# Mutating a minibinder against a CYTH domain protein

A helical phenylalanine, with methionine and leucine side chains beside it, is the landmark of this site on a CYTH domain-containing protein from the Terrabacteria group.

Target sequence: MSNAIEIEAKALVRKEDYEKLAALFPKGKKISQTNYYIDSESRDLAQEGIALRVREKEGAYEMTLKTPLSEGLLEKNCPIDPEDFQSLLKKGLFPKNDIARFLTMLDFDVDTLRILTSLSTDRIDVPYEGGLLSLDKNEYSSQTDYEIEFEYNNLEGAQKLLRGLLQKEGIPCELSTSTKGGRAMKAIGK

Starting minibinder, 65 residues: MLERIIRGLRLKAYRIDDDDDDDDEGEYRVEVEKKDGDEWVLVAADDETFTVIPFRDRDRRDSDF

The predicted pose of the binder on its target:
């Protein structure tokens, strides 16, 4: 199956506004997940704009690498079994997978890579206006933030419909380009 | 073809599926080159495929990352 590109608009909102939105969709599908963000102590991956994480969702672990190129993001996903995840988490043993091979080709030392922090998300997914609305409560580094994402088939529509929803509900709308990983990593310092 | 210099190495990504539209979304393979004198020399290639997510007006990043 080909990898589909997610087109979305997103906004950070206040707790009160998140609660208002969640109340509008009491039958939304509830999902919990945790992202584990990986880099070296010297942030060797971040220095190149490379993002690496493992996502835990419903007992499954998936490692994802995103590498910016001239005109897009190069992405690779690898499943990680629970034993390999625990070895990475507890002992700093990087899995011997396709991502490890790719990073080694670029002269990164995977033995220096560690899980540095995590971000847990309680998500409510709602079919909305032909797209998917996601209401996220994110917890990381003793902080909580609230995020509304709207996945749609085109960017202009995603932005318009998300702005419309927030405006209709009297919620200040300031579309965001920050990532969960960026906020989580910023919270632990550079 | 997409490319970038990372750590003195040239990473190149080549599309391997059919391109039926103007977008650059698709499946790619990668090669890594190192500079030897005035020329770039292939030093590694990977048989596994990667996905590229284009930056165009469809390039709003996945916030789940």
């Amino acid at each position: 199956m080909s990898n589909a590109i997610e087109i979305e608009a997103k906004a950070l909102v206040r707790k009160e506004d998140y609660e208002k939105l969640a109340a509008l969709f009491p039958k939304g599908k509830k999902i919990s997940q945790t992202n584990y963000y990986i880099d070296s102590e010297s942030r060797d991956l971040a220095q190149e704009g490379i993002a690496l994480r493992v996502r835990e969702k419903e007992g499954a672990y998936e490692m994802t690498l995103k590498t910016p190129l001239s005109e897009g993001l190069l992405e690779k996903n690898c499943p990680i079994d629970p034993e390999d995840f625990q070895s990475l988490l507890k002992k700093g043993l990087f899995p011997k997978n396709d991502i490890a091979r790719f990073l080694t080709m670029l002269d990164f030392d995977v033995d220096t890579l560690r899980i540095l922090t995590s971000l847990s998300t309680d998500r409510i997914d709602v079919p909305y206006e032909g797209g998917l609305l996601s209401l996220d409560k994110n917890e990381y580094s003793s902080q909580t933030d609230y995020e509304i994402e709207f996945e749609y088939n085109n960017l202009e529509g995603a932005q318009k419909l998300l702005r419309g929803l927030l405006q209709k509900e009297g919620i200040p709308c300031e579309l965001s380009t920050s990532t969960k990983g960026g906020r989580a990593m910023k919270a632990i310092g550079k | 073809m997409l490319e970038r210099i990372i750590r003195g190495l040239r990473l190149k990504a080549y599309r391997i599926d059919d391109d039926d539209d103007d977008d650059d979304e698709g499946e790619y393979r990668v090669e890594v080159e190192k500079k030897d004198g005035d020329e770039w020399v292939l030093v590694a290639a990977d048989d596994e495929t990667f996905t590229v997510i284009p930056f165009r007006d469809r390039d709003r990043r996945d916030s789940d990352f």

Every structure and outcome here is a computed view of the interface, not a laboratory measurement.

That phenylalanine is target Phe102, and the binder's strands cover it along with neighbouring Met105 and Leu106. Binder residues 49 to 55 run beside the target strand around Leu73, making backbone hydrogen bonds, while the binder's tail reaches target Arg53, Arg55 and Lys180. Both chains start with a Glu48.

Mutant 1. R7N+A45D changes binder Arg7, a loop residue touching target Phe108 and the Asp107 backbone, and binder Ala45, which grazes target Met105. With this pair, the predicted association seems to hold. Asn7 stays against Phe108 and hydrogen-bonds to the target's Leu106 backbone, probably a fair exchange, while Asp45 remains peripheral. The starting design remains the current lead.

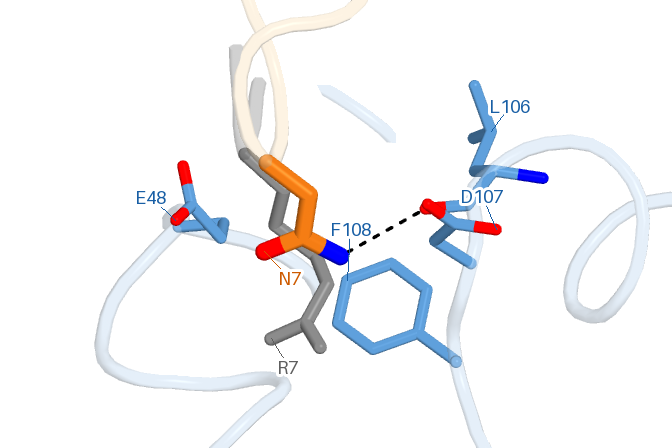
R7N near target Glu48, Leu106, Asp107 and Phe108, with the old side chain gray, the new one orange and target residues blue. Dashes in these pictures mark polar contacts in a single prediction; the description keeps to bonds found in a majority of the models.

Mutant 2. R7N+L9R pairs the same loop mutation with a change at binder Leu9, which rests on target Leu106 from the second strand. This variant is predicted to perform on par with the current lead. Arg9 lies along target Leu106 and Asp107 and bonds to the Met105 backbone, while Asn7 bonds to target Glu48, Leu106 and Asp107. These gains may offset the polar contacts that binder Arg4 loses.

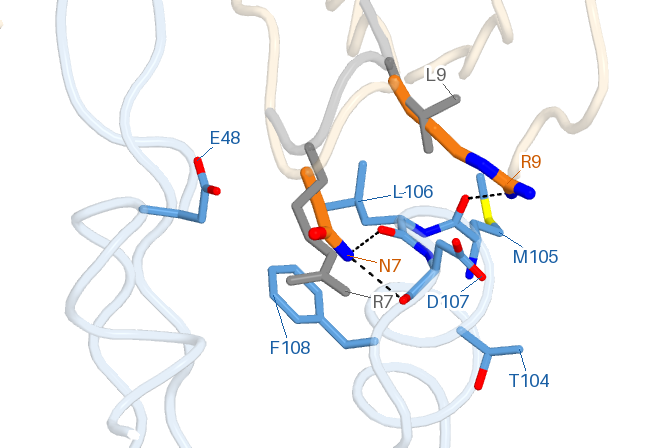
R7N+L9R with target Glu48 and the stretch from Thr104 to Phe108.

Mutant 3. A45D alone puts a charge on the binder's fourth strand, where alanine only brushes target Met105. The mutant is expected to bind about as well as the current lead. Aspartate engages Met105 no more closely, so the position probably lies too far toward the edge for this charge to matter.

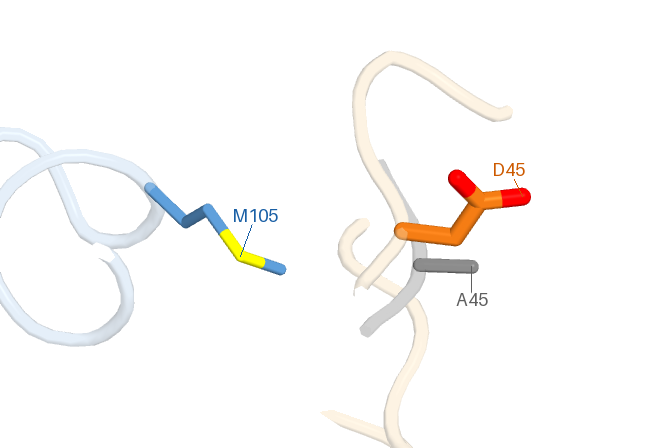
A45D beside target Met105.

Mutant 4. R7N alone removes the binder arginine that meets target Phe108 and the Asp107 backbone. The modelled association seems to hold. Asparagine again keeps the ring contact and moves the hydrogen bond to the target's Leu106 backbone, which suggests that a short, neutral amide can do the job here.

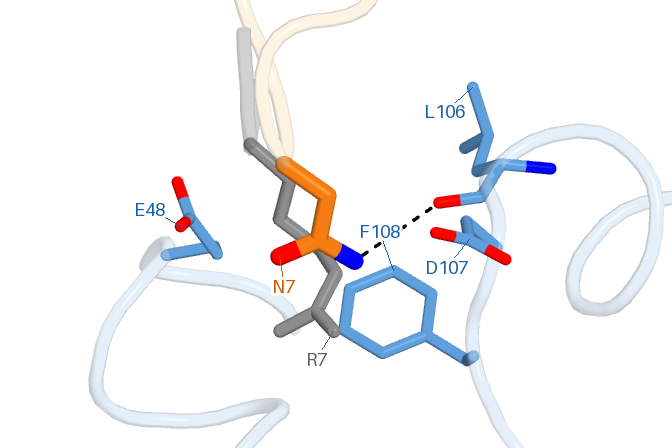
R7N among target Glu48, Leu106, Asp107 and Phe108.

Mutant 5. R61G strips the side chain from a binder tail residue that skims target Glu8 and Lys10. Its computed performance is level with the current lead. Gly61 makes a main-chain hydrogen bond with target Glu6. The arginine was apparently contributing little, and added flexibility may cancel whatever the new bond offers.

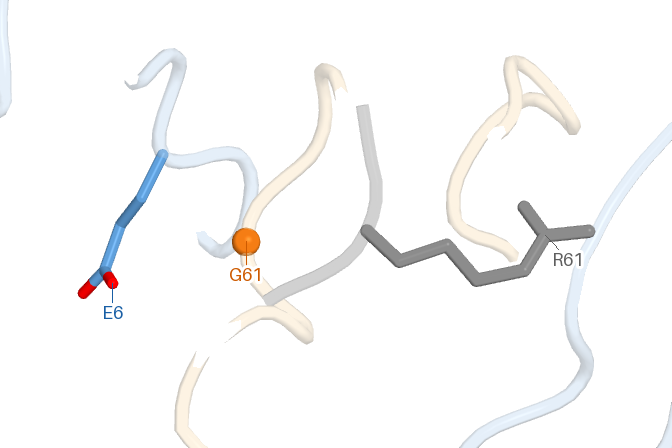
R61G near target Glu6, with the old binder laid onto the new pose.

Mutant 6. L11V shortens a residue on the binder's second strand that contacts target Leu69, Phe102 and Leu106. The variant is predicted to bind more avidly than the current lead, and takes its place. Val11 keeps only Leu106, while binder Val30 trades target Leu74 for Met105 and binder Leu2 gains target Gly72. Valine's preference for strands may help the sheet settle, though the contacts alone do not explain the gain.

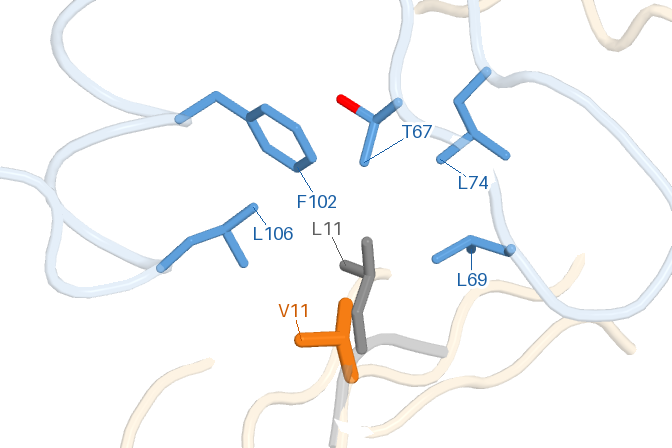
L11V with target Thr67, Leu69, Leu74, Phe102 and Leu106.

Mutant 7. R60Y, made with Val11 now in place, replaces a binder tail arginine that hardly reaches target Glu8 and Thr177. With tyrosine there, the predicted association seems unchanged. The ring only grazes target Glu6, so presumably neither side chain is engaged enough to make a difference.

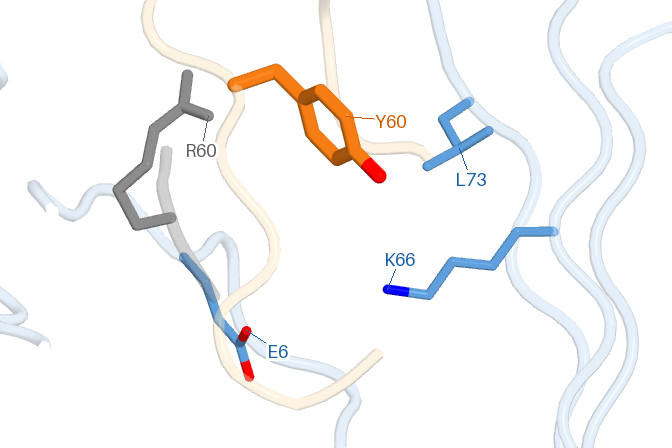
R60Y near target Glu6, Lys66 and Leu73, with the old binder superimposed on the new pose.

Mutant 8. F55D replaces a binder loop phenylalanine that lies across target Pro68 and Ser70 through Leu73 and shares a main-chain bond with Glu71. The variant is predicted to perform worse than the current lead. Asp55 touches only target Glu71 and Gly72, now bonding to the latter's backbone. Lost aromatic packing and an acid placed beside Glu71 are plausible costs in this background.

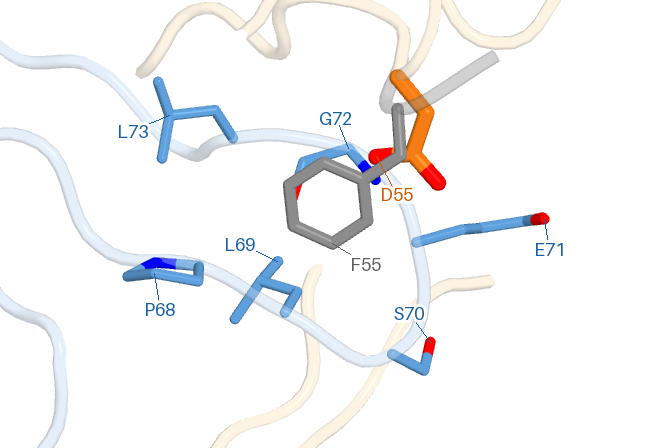
F55D against the target segment from Pro68 to Leu73.

Mutant 9. L9R alone exchanges the binder leucine on target Leu106 for arginine. This mutant is expected to bind far less avidly than the current lead. Arg9 makes the same contacts as in mutant 2, but binder Val30 and Asp46 leave target Met105, and binder Glu48 leaves target Phe102. Arginine may loosen the sheet's hold on the helix here, although it is tolerated when the binder has Leu11 and Asn7.

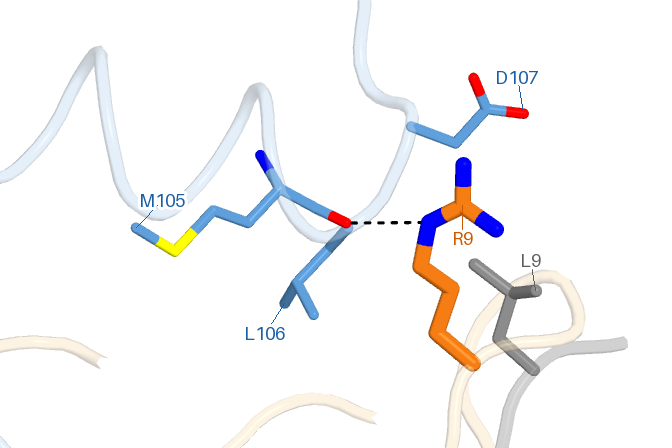
L9R beside target Met105, Leu106 and Asp107.

Mutant 10. P54I+F55I changes binder Pro54, loosely adjacent to target Ile5, Glu71 and Gly72, and binder Phe55, which covers the target turn around Glu71. With both mutations, the modelled association seems to deteriorate. Ile54 gains a main-chain bond to target Leu73, but Ile55 loses the Glu71 bond and scarcely meets the turn. That loss may outweigh the gain, though the two mutations are not separated.

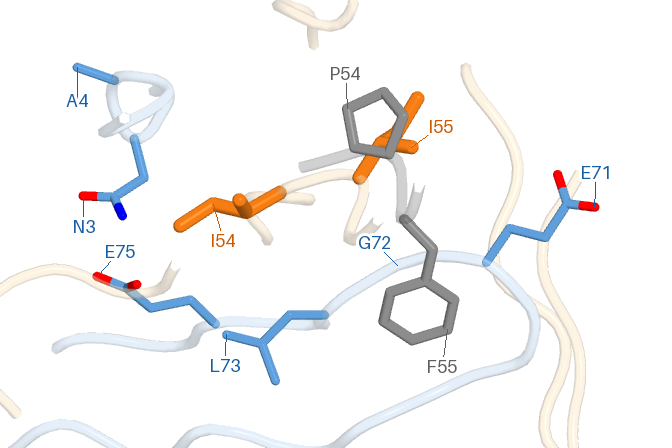
P54I+F55I near target Asn3, Glu71, Gly72 and Leu73, with the old binder overlaid on the new pose.

Mutant 11. R7N+E48L combines the loop mutation beside target Phe108 with replacement of binder Glu48, a fourth-strand residue that touches target Phe102 and forms a salt bridge with Lys76. The variant is predicted to outperform the current lead, and both mutations are carried forward. Leu48 sits against target Asp98 and Phe102, Asn7 bonds to the target's Leu106 backbone, and binder Thr49 gains a bond to target Lys76. Leucine plausibly suits an aromatic and an acidic neighbour better than glutamate does. R7N alone is neutral in the starting design, but E48L is not isolated, so the gain belongs to the pair.

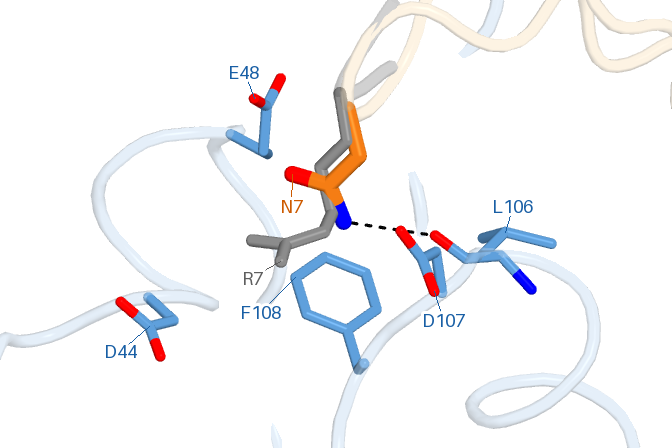
R7N with target Asp44, Glu48, Leu106, Asp107 and Phe108.

Mutant 12. R60Y returns in a background where binder Arg60 leans on target Leu155. The mutant is expected to bind about as well as the current lead. Tyr60 keeps Leu155 and adds target Ile7, but binder Arg61 comes close to the similarly charged target Lys66, which may cancel the extra packing.

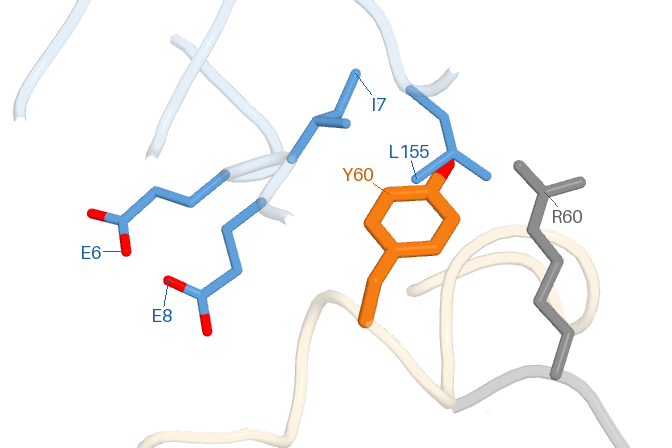
R60Y near target Glu6, Ile7, Glu8 and Leu155, with the old binder laid onto the new pose.

Mutant 13. R4L+D64R alters two charged binder residues. Arg4, on the first strand, forms a salt bridge with target Glu48, while Asp64 in the tail pairs with target Arg123 and Lys180 and bonds through its backbone to Arg53 and Arg55. The predicted association seems to weaken. Leu4 rests on target Pro68 and Leu69, and Arg64 abandons the aspartate's network, merely brushing target Lys66. Charge reversal among basic residues is a likely cost, though R4L may contribute.

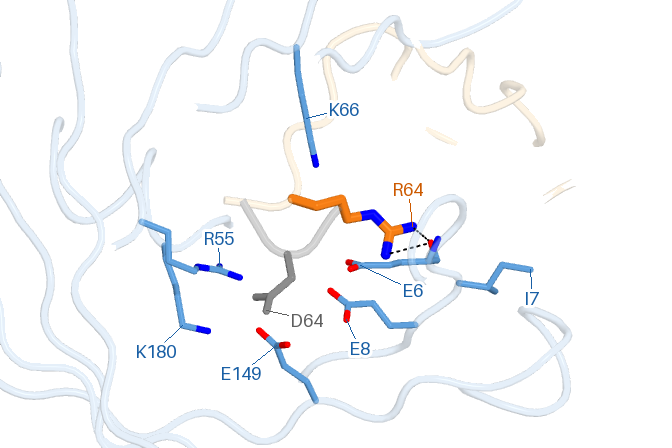
D64R with target Glu6, Glu8, Arg55, Lys66, Glu149 and Lys180.

Mutant 14. R4D+F55D puts acids in place of binder Arg4, the partner of target Glu48, and binder Phe55, now on target Glu71 and Gly72. The variant is computed to perform on par with the current lead. Asp4 bonds to the target's Ser70 backbone and Asp55 to that of Gly72, while binder Asn7 adds bonds to target Glu48 and Asp107. These may compensate, and Phe55 has less packing to lose than in mutant 8.

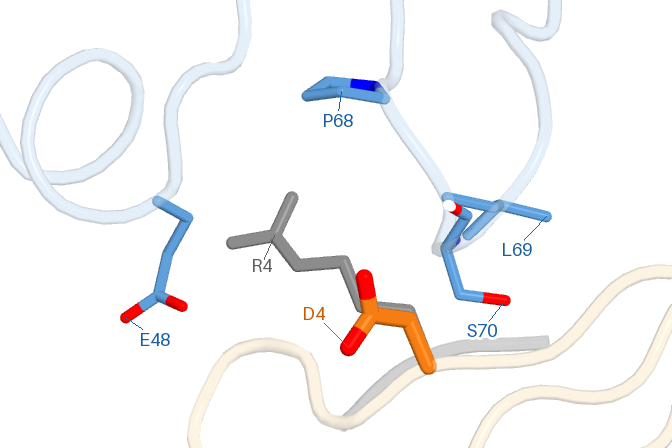
R4D beside target Glu48, Pro68, Leu69 and Ser70.

Mutant 15. R4D+K34R again removes the bridge to target Glu48 and also changes binder Lys34, a third-strand residue with no persistent target contact. Predicted binding is about as avid as the current lead's. Arg34 forms a salt bridge with target Asp107, and Asp4 settles on target Leu69 and Ser70. The new bridge may be too exposed to water to add much.

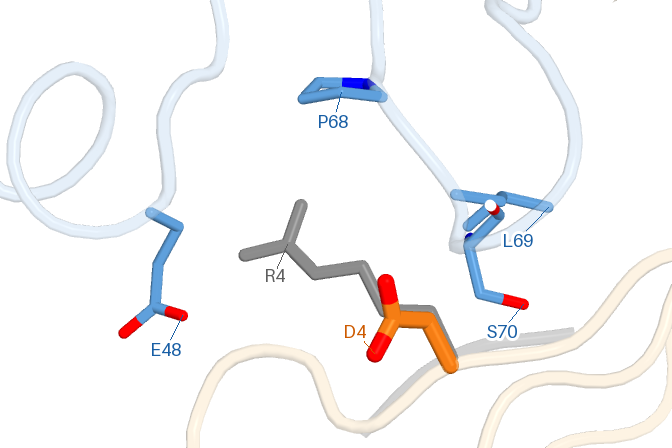
R4D with target Glu48 and Pro68 through Ser70.

Mutant 16. R4D alone replaces the binder arginine that contacts target Glu48, Pro68 and Leu69. With this reversal, the modelled association seems to hold. Asp4 again finds target Ser70, and binder Asn7 picks up target Glu48. The Arg4 salt bridge thus looks replaceable, which points toward D64R as the trouble in mutant 13 without proving it.

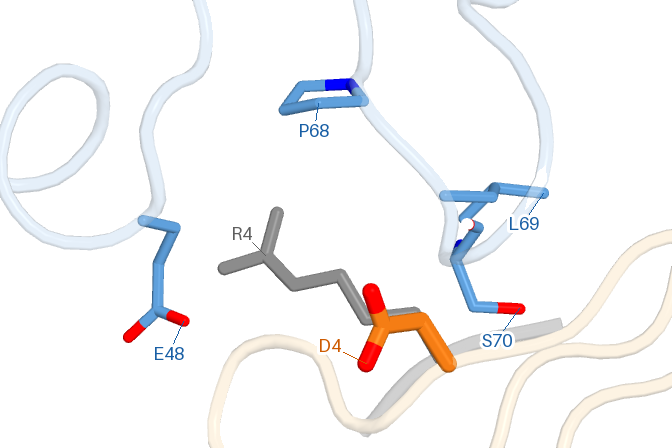
R4D among target Glu48, Pro68, Leu69 and Ser70.

Mutant 17. L9R+R60Y changes binder Leu9, on target Leu106, and binder Arg60, on target Leu155. The variant is predicted to perform worse than the current lead. Arg9 again bonds to the target's Met105 backbone as binder Val30 loses that methionine, and Tyr60 only skims target Ile7 and Glu8. Since R60Y alone is neutral in this background, L9R is the likelier cause, and Asn7 is apparently not enough to accommodate it.

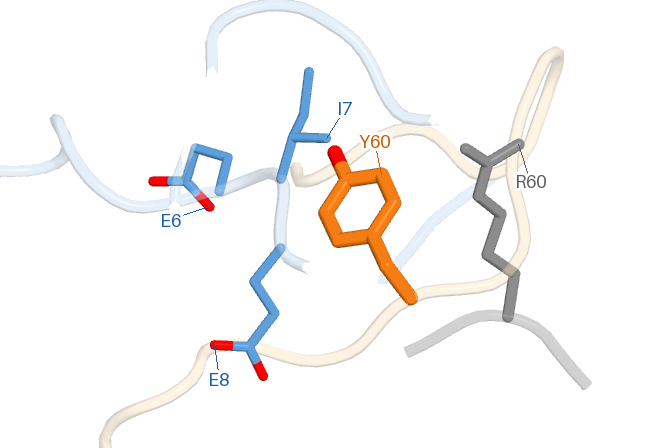
R60Y near target Glu6, Ile7 and Glu8, with the old binder superimposed on the new pose.

The best design overall is mutant 11, which carries R7N+L11V+E48L. It is predicted to perform far better than the starting design, and its interface is modelled with confidence.

Final sequence: MLERIINGLRVKAYRIDDDDDDDDEGEYRVEVEKKDGDEWVLVAADDLTFTVIPFRDRDRRDSDF

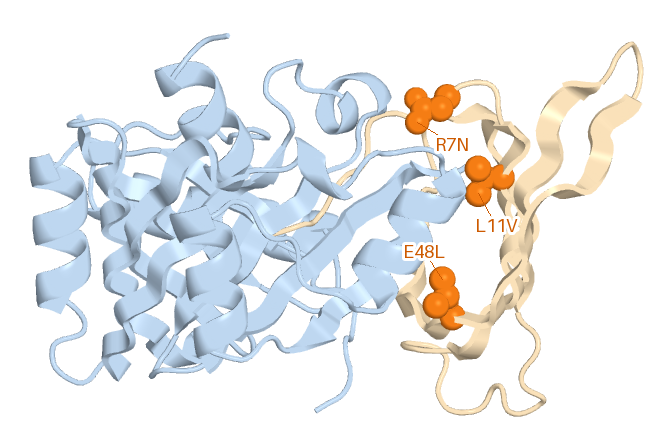
The whole final complex, with the target pale blue, the binder pale orange and the side chains changed by R7N+L11V+E48L as orange spheres.

The predictions favor a binder that covers target Phe102, Met105, Leu106 and Phe108 with a nonpolar face, supplied here by binder Ile6, Leu9, Val11, Val30, Val32, Leu48 and Phe50. Valine is preferred to leucine at binder position 11, and leucine at 48 together with asparagine at 7 is preferred to the original charged residues. Arginine at 9 is best avoided once Val11 is present, despite its extra hydrogen bond.

The favored designs also keep the backbone pairing of binder Thr51, Ile53 and Phe55 with target Glu75, Leu73 and Glu71. Phenylalanine is the safest choice at binder position 55, where aspartate is tolerated only alongside R4D in the later background. In the tail, the models support keeping binder Phe65 against target Ala51 through Arg53 and, more tentatively, an acid at 64 facing target Arg123 and Lys180, where a positive charge is best avoided. Binder positions 4, 34, 45, 60 and 61 accept some substitution, but added contacts at these margins bring no predicted gain.